Researcher: The target is elongation factor Tu from Paenibacillaceae, possibly just one domain of it, and the binder is a nanobody.

Target sequence: MFELEVKDVFKITGRGYVIAGEITESGAILRNGDTLVNKEDREQKIEVNSIEMLNYGSASRKLNHIGFLTDISDEAAKALVGKRLCKK

Starting nanobody: EVQLVESGGGLVEAGGSLRLSCVASGLTLSDYALAWFRQVPGQEREFVSHISKIFDFTYYADSVKGRFTISRDNAKNAMYLQMNELKPDDTAVYYCAAVSGYGGVADEPGGYAFWGQGTQVTVSS

Predicted structure:
Amino acid sequence: MFELEVKDVFKITGRGYVIAGEITESGAILRNGDTLVNKEDREQKIEVNSIEMLNYGSASRKLNHIGFLTDISDEAAKALVGKRLCKK
Amino acid sequence: EVQLVESGGGLVEAGGSLRLSCVASGLTLSDYALAWFRQVPGQEREFVSHISKIFDFTYYADSVKGRFTISRDNAKNAMYLQMNELKPDDTAVYYCAAVSGYGGVADEPGGYAFWGQGTQVTVSS
Repeated sequence: MFELEVKDVFKITGRGYVIAGEITESGAILRNGDTLVNKEDREQKIEVNSIEMLNYGSASRKLNHIGFLTDISDEAAKALVGKRLCKK
Repeated sequence: EVQLVESGGGLVEAGGSLRLSCVASGLTLSDYALAWFRQVPGQEREFVSHISKIFDFTYYADSVKGRFTISRDNAKNAMYLQMNELKPDDTAVYYCAAVSGYGGVADEPGGYAFWGQGTQVTVSS
């Protein structure tokens, strides 16, 4: 099981939202094309469009941080901050 | 009073380097997503680079990727733009910008609440 807690969201014009989070369970690896589910709203699915589009500054980071692009509405993105997203 | 103050601009030959600084007062920059934009007279402000509020996640305009590096120093309440391999097309007034909320548009001027007054960069051929 993979799980992350969403810490920040921001939009890139023409590419969608970056969902930035802290990995809280790493039993599975997140990959491009995966679908995550909001633990508080099991009908809400979040598509992982691209992880490789986004890089961390290598000198400053814990390995448990991740960001990915997804195509969701402004309202949905803001509501994800503080939520946990998972895949089986 | 909130102020963002850019410095480090100037005249440089093509292929050269400059480092821009943006120092804040009235804001704690560690609570903000930060960006650099640039503007040529008669044109709209153009996105250059962004550093996220959390995890210092960076994003660059394609025209500067690989040549420019954004960074922040929270201890000095400052942000920087290291500009290498400068080209005449990089000539512009450079602005720093900041926003504290979530869900903002990182690469559009409308995504930012606070702005500096700008510093001129001129790249001669």

Where is the site?

Modeller: Mainly on target strands, including the stretch from K7 to I12, and on neighbouring loops. The nanobody meets it through CDR2 and CDR3, and numbering runs sequentially along each chain. All structures and binding outcomes here are computed, not measured.

Researcher: Does H50->Y/Y102->R improve or worsen binding?

Modeller: Neither; it looks neutral in the prediction. In CDR2, tyrosine 50 rests on target F10 as histidine did. In CDR3, arginine 102 keeps target V81 but loses D8. The starting design remains the running best.

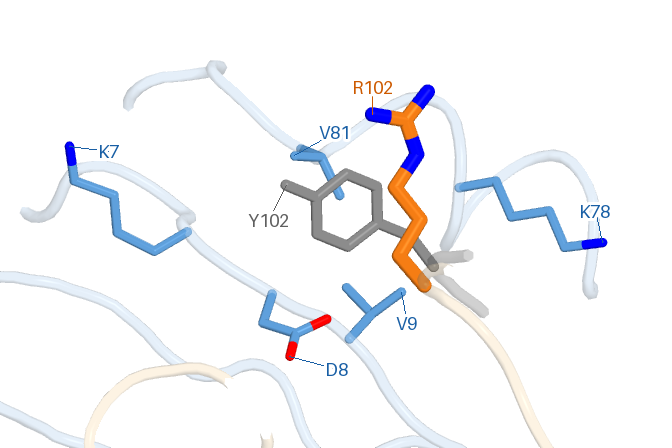
Y102->R near target D8, K78 and V81, with the old side chain gray, the new one orange and target residues blue. Here and below, any dashes link polar atoms that lie close in one sampled model; the text follows the consensus of the predictions, so the two can differ.

Researcher: Does I54->V/Y59->E, both in CDR2, damage the interface?

Modeller: No, predicted binding benefits, and this becomes the running best. The smaller valine still touches target K7 and D8, adding a backbone hydrogen bond to D8. Glutamate keeps tyrosine's contact with target I12 and forms a salt bridge with R15. Either swap could be responsible.

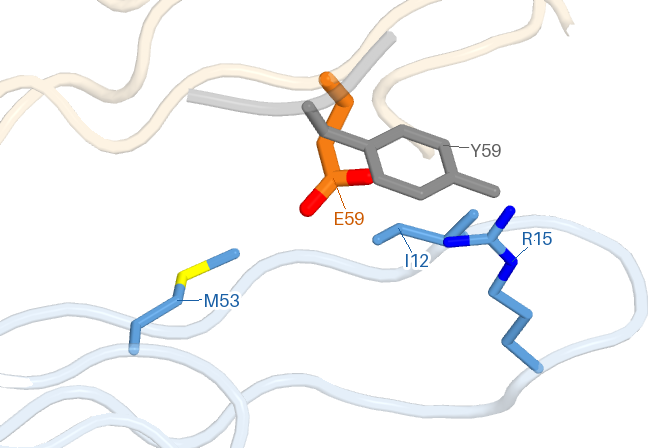
Y59->E beside target I12 and R15.

Researcher: Does F55->L/F57->V make a better or a worse binder?

Modeller: A better one, as modelled, so both swaps carry forward. Leucine covers the same target patch as phenylalanine, K7, A20, G21 and H65, and gains a backbone hydrogen bond to D8. Position 57 trades target A20, M53, I66 and G67 for F10 and L54. Binder S52 also bonds to target D8, suggesting that smaller side chains let CDR2 settle closer.

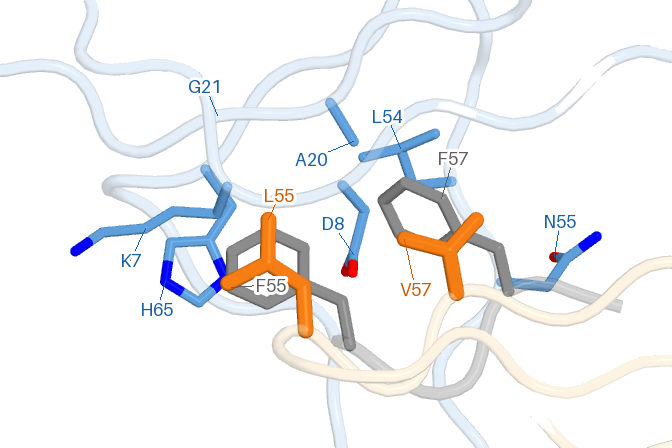
F55->L/F57->V among target D8, A20, L54 and H65.

Researcher: Is binding enhanced by L55->I/Y102->Q?

Modeller: No, it is predicted to diminish. Glutamine adds hydrogen bonds to target D8 and the K7 backbone, and isoleucine keeps leucine's packing. But binder positions 52, 54 and 55 lose their bonds to target D8. Branching near the backbone may shift the loop, or glutamine may compete for that aspartate.

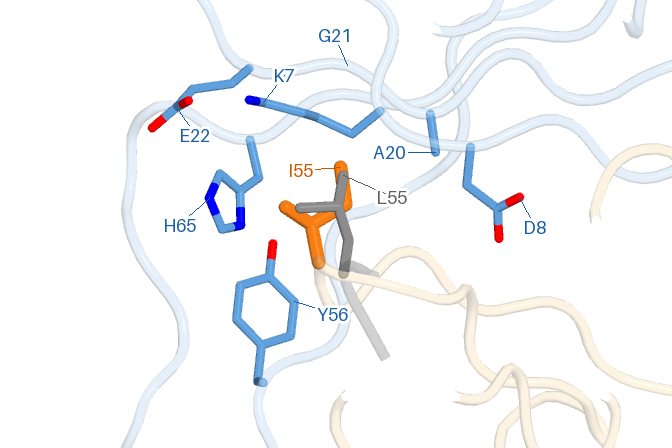
L55->I against target K7, A20 and H65.

Researcher: Does L55->A/D107->R help or hurt?

Modeller: It hurts badly in the prediction, which finds no reliable binding arrangement. Alanine is probably too short for leucine's patch. Arginine reverses the charge of an aspartate that touched target I12 and hydrogen-bonded to T13. The damage can't be apportioned.

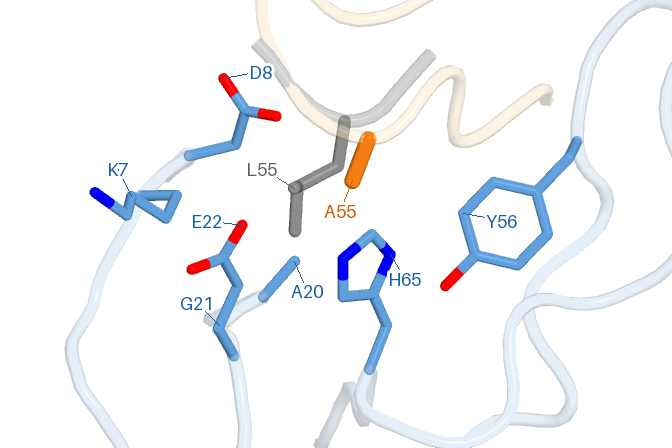
L55->A near target A20 and H65, with the variant laid onto the earlier design's pose.

Researcher: Does the interface suffer with L55->F/V105->D?

Modeller: Yes, predicted binding suffers greatly. Aspartate adds a salt bridge where valine only touched target K11, and phenylalanine reaches target Y56. However, binder 55 and S52 both lose their hydrogen bonds to target D8. The ring may crowd CDR2 out of position.

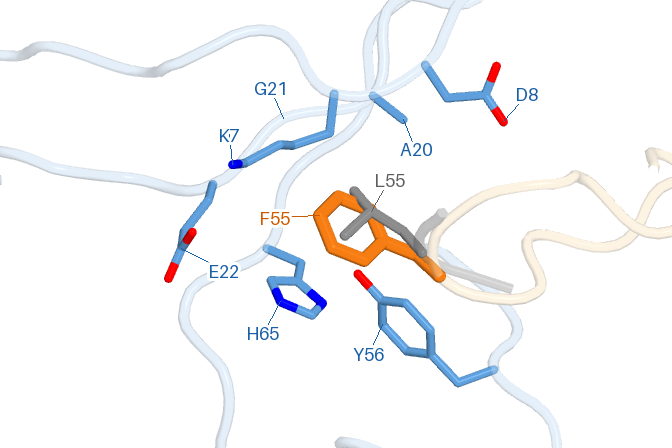
L55->F beside target D8, Y56 and H65.

Researcher: Is V54->I/L55->F a better or a worse binder?

Modeller: Far worse by prediction, with no dependable placement on the target. Both swaps enlarge residues whose backbones bonded to target D8. The starting design accommodated this very pair, so their fit presumably depends on the surrounding loop, which has since changed.

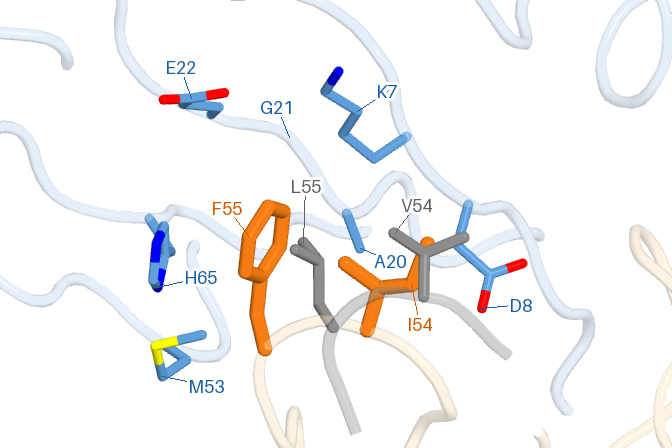
V54->I/L55->F near target K7, D8 and H65.

Researcher: Does Y102->E/V105->E enhance binding?

Modeller: No, computed binding is essentially unaltered, so the running best stays. Glutamate 102 keeps target V81 and adds K78, while glutamate 105 lies against target K11 as valine did. Neither forms a salt bridge with its lysine, though both positions seem to tolerate the charge.

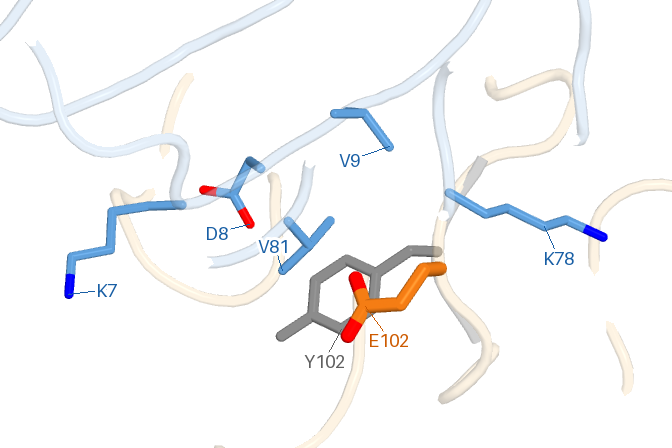
Y102->E beside target K78 and V81.

Researcher: Does T58->Q/V105->T improve or worsen things?

Modeller: It improves predicted binding and becomes the running best. In CDR2, glutamine keeps the backbone pairing with target N55 and trades threonine's extra hydrogen bond for packing against target N55 and G57. Binder V57 also gains target Y56. Threonine 105 only grazes target K11 and T13, so the broader CDR2 contact is a plausible but unproven cause.

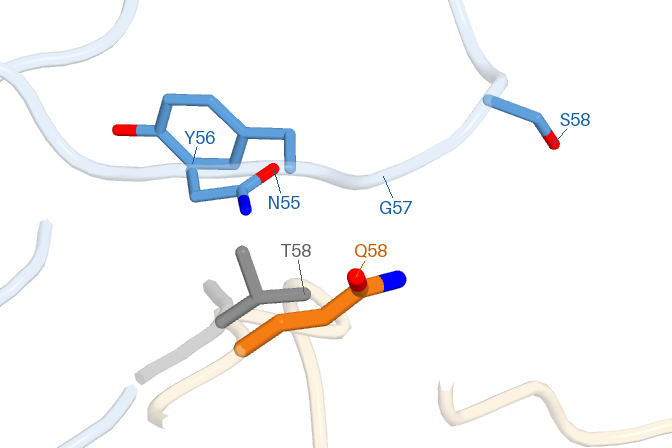
T58->Q along target N55, Y56 and G57.

Researcher: Is V57->P/T105->S damaging?

Modeller: Yes, severely, in the model; no credible complex emerges. Valine sat against target F10, L54 and Y56, and proline restricts the backbone and removes its amide hydrogen, which could distort CDR2. Serine trims a residue that made little contact.

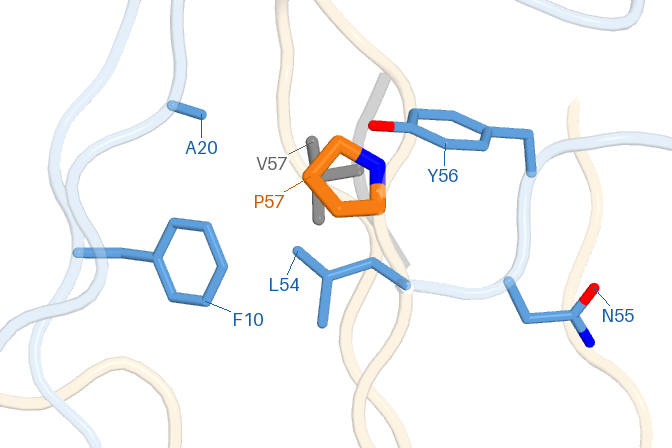
V57->P near target F10, L54 and Y56.

Researcher: Does V57->G/T105->L give a better or a worse binder?

Modeller: A much worse one is expected. Glycine gives up valine's packing, only brushing target L54. Leucine gains real contact with target K11 and I12, yet binder Q58, G104 and E108 lose hydrogen bonds to target N55, K11 and T13 respectively. Valine may be bracing the loop as well as filling space.

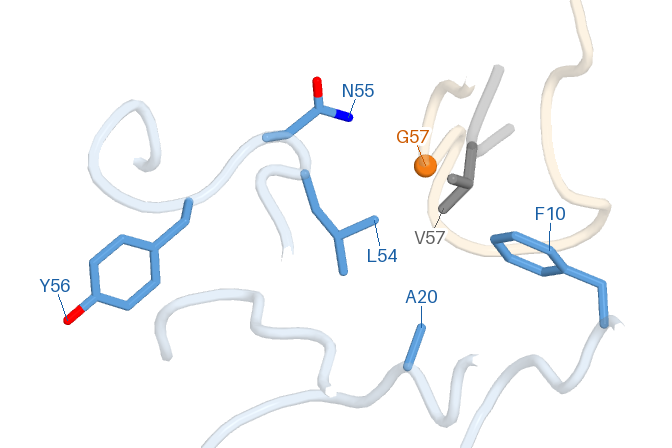
V57->G near target F10, L54 and Y56.

Researcher: Is binding enhanced with V54->I/G104->R?

Modeller: No, it drops sharply in the prediction. Arginine keeps glycine's backbone bond to target K11, adding contact with F10 and a salt bridge to D8. But isoleucine scarcely reaches target K7, and binder 52, 54 and 55 lose their bonds to target D8. Binder E59 also comes near the like-charged target E52. The new bridge may come at CDR2's expense.

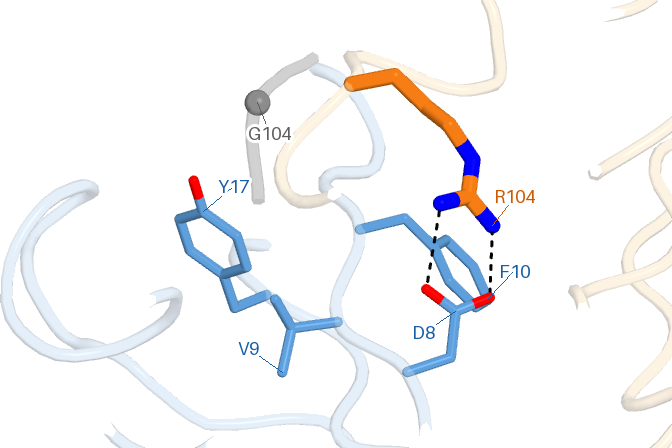
G104->R beside target D8 and F10.

Researcher: Does L55->D/V57->M strengthen or weaken the interface?

Modeller: It weakens it greatly, according to the model, which cannot place the nanobody convincingly. Aspartate brings a charge to leucine's spot against target A20 and G21, near the acidic D8. Methionine is longer and more flexible than the valine against target F10. Either could upset the fit.

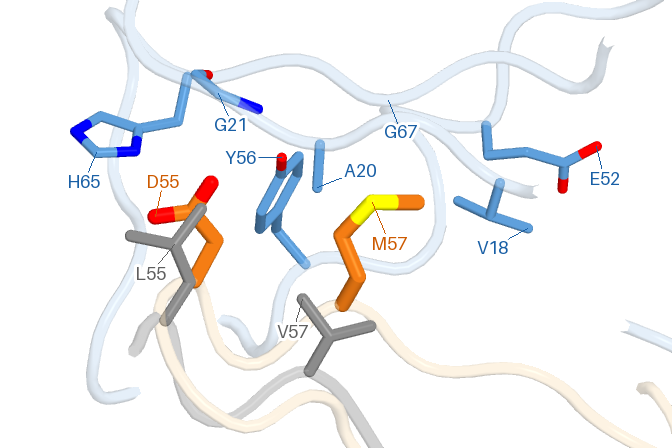
L55->D/V57->M near target A20, Y56 and H65.

Researcher: Does S52->I/E59->Y harm the interface?

Modeller: Yes, the predicted loss is large. Isoleucine still touches target D8 and F10 but has no hydroxyl to bond with D8, and binder K53 and V54 lose their backbone bonds to it too. Tyrosine keeps target F10 and I12, but the salt bridge to R15 becomes a hydrogen bond.

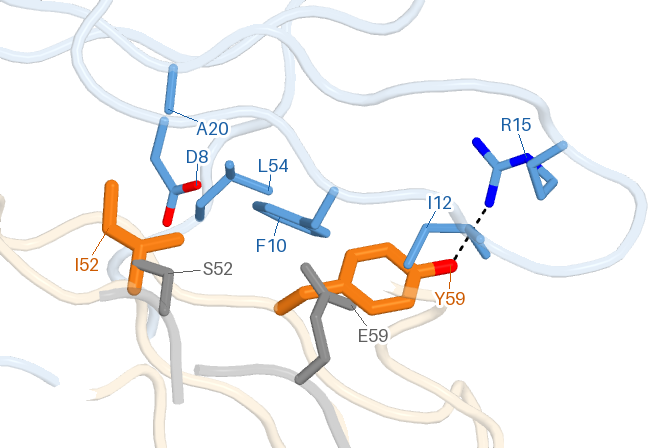
S52->I/E59->Y near target D8, F10 and R15.

Researcher: Is Y102->S/D107->A a better binder or a worse one?

Modeller: Far worse, as computed. Serine barely reaches target K78 and V81, where tyrosine packed. Alanine loses aspartate's hydrogen bonds to target T13 and its contact with I12, and binder E59 loses its bridge to target R15. Given the earlier tolerance at 102, I suspect the lost aspartate, though nothing isolates it.

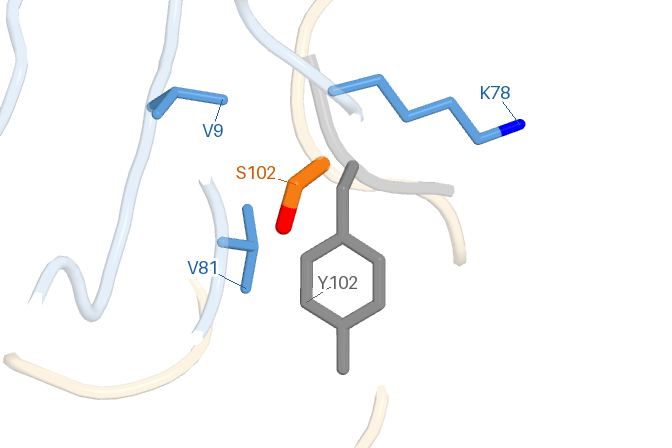
Y102->S near target V9, K78 and V81.

Researcher: Does E59->D/T105->S enhance binding?

Modeller: No, predicted binding is diminished. Aspartate keeps the charge and the contact with target F10, but loses I12 and the R15 bridge, apparently because it is one carbon shorter. Serine, like threonine, only skims target K11.

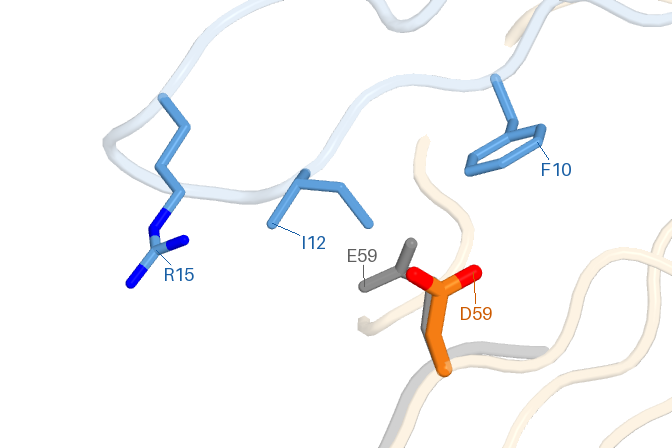
E59->D near target F10, I12 and R15.

Researcher: Does S52->P/L55->N improve or worsen binding?

Modeller: It worsens it greatly in the prediction, leaving no trustworthy bound structure. Proline removes the hydroxyl that bonded to target D8 and constrains the loop. Asparagine is near leucine's size but polar, probably a poor match for the patch around target A20.

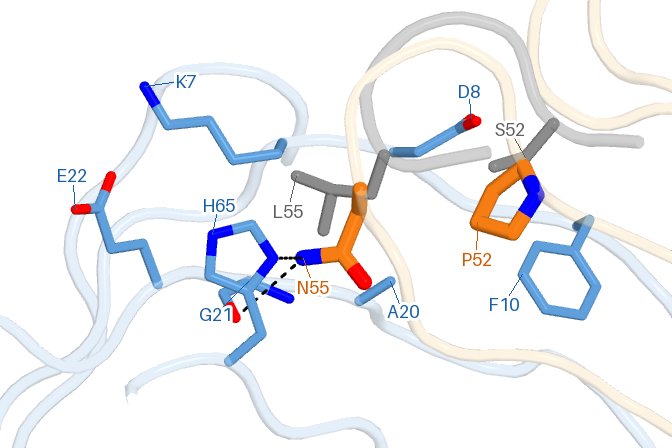
S52->P/L55->N near target D8, F10 and A20.

Researcher: Which design is best overall?

Modeller: The one carrying I54->V/F55->L/F57->V/T58->Q/Y59->E/V105->T. It is predicted to bind far better than the start, with a confidently modelled interface.

Its sequence is: EVQLVESGGGLVEAGGSLRLSCVASGLTLSDYALAWFRQVPGQEREFVSHISKVLDVQEYADSVKGRFTISRDNAKNAMYLQMNELKPDDTAVYYCAAVSGYGGTADEPGGYAFWGQGTQVTVSS

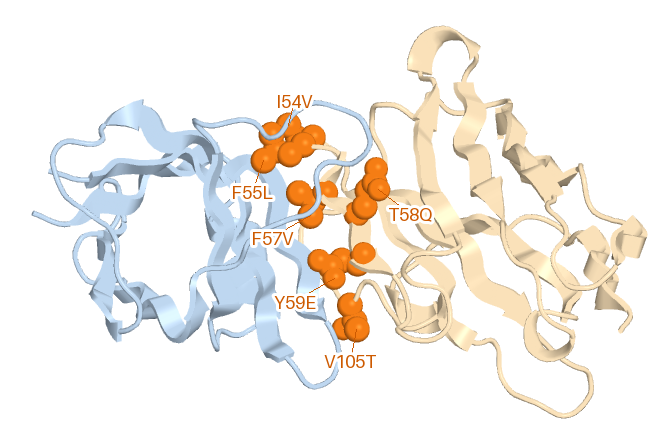
The whole final complex, with the target pale blue, the binder pale orange and side chains that differ from the start as orange spheres.

Researcher: So what does this target want from a binder?

Modeller: The predictions favor a compact CDR2 gathered around target D8, bonding through the hydroxyl of binder S52 and the backbone of 53 to 55. They favor modest nonpolar side chains there: valine at 54, leucine at 55 against target A20, G21 and H65, and valine at 57 against target F10, L54 and Y56. Glutamine suits 58, along the target's N55 loop, and 59 does best with an acid long enough to reach target R15.

In CDR3, they favor keeping the backbone bonds from G104 and A106 to target K11, and the hydrogen bonds from D107 and E108 to target T13. Positions 102 and 105 appear more forgiving.

Since every swap came paired, the cautions are inferences: avoid proline in CDR2, extra bulk at 52, 54 or 104, tiny residues at 55 or 57, and polar, aromatic or beta-branched replacements for leucine 55. Above all, avoid gaining a salt bridge at the cost of CDR2's hydrogen bonds to target D8.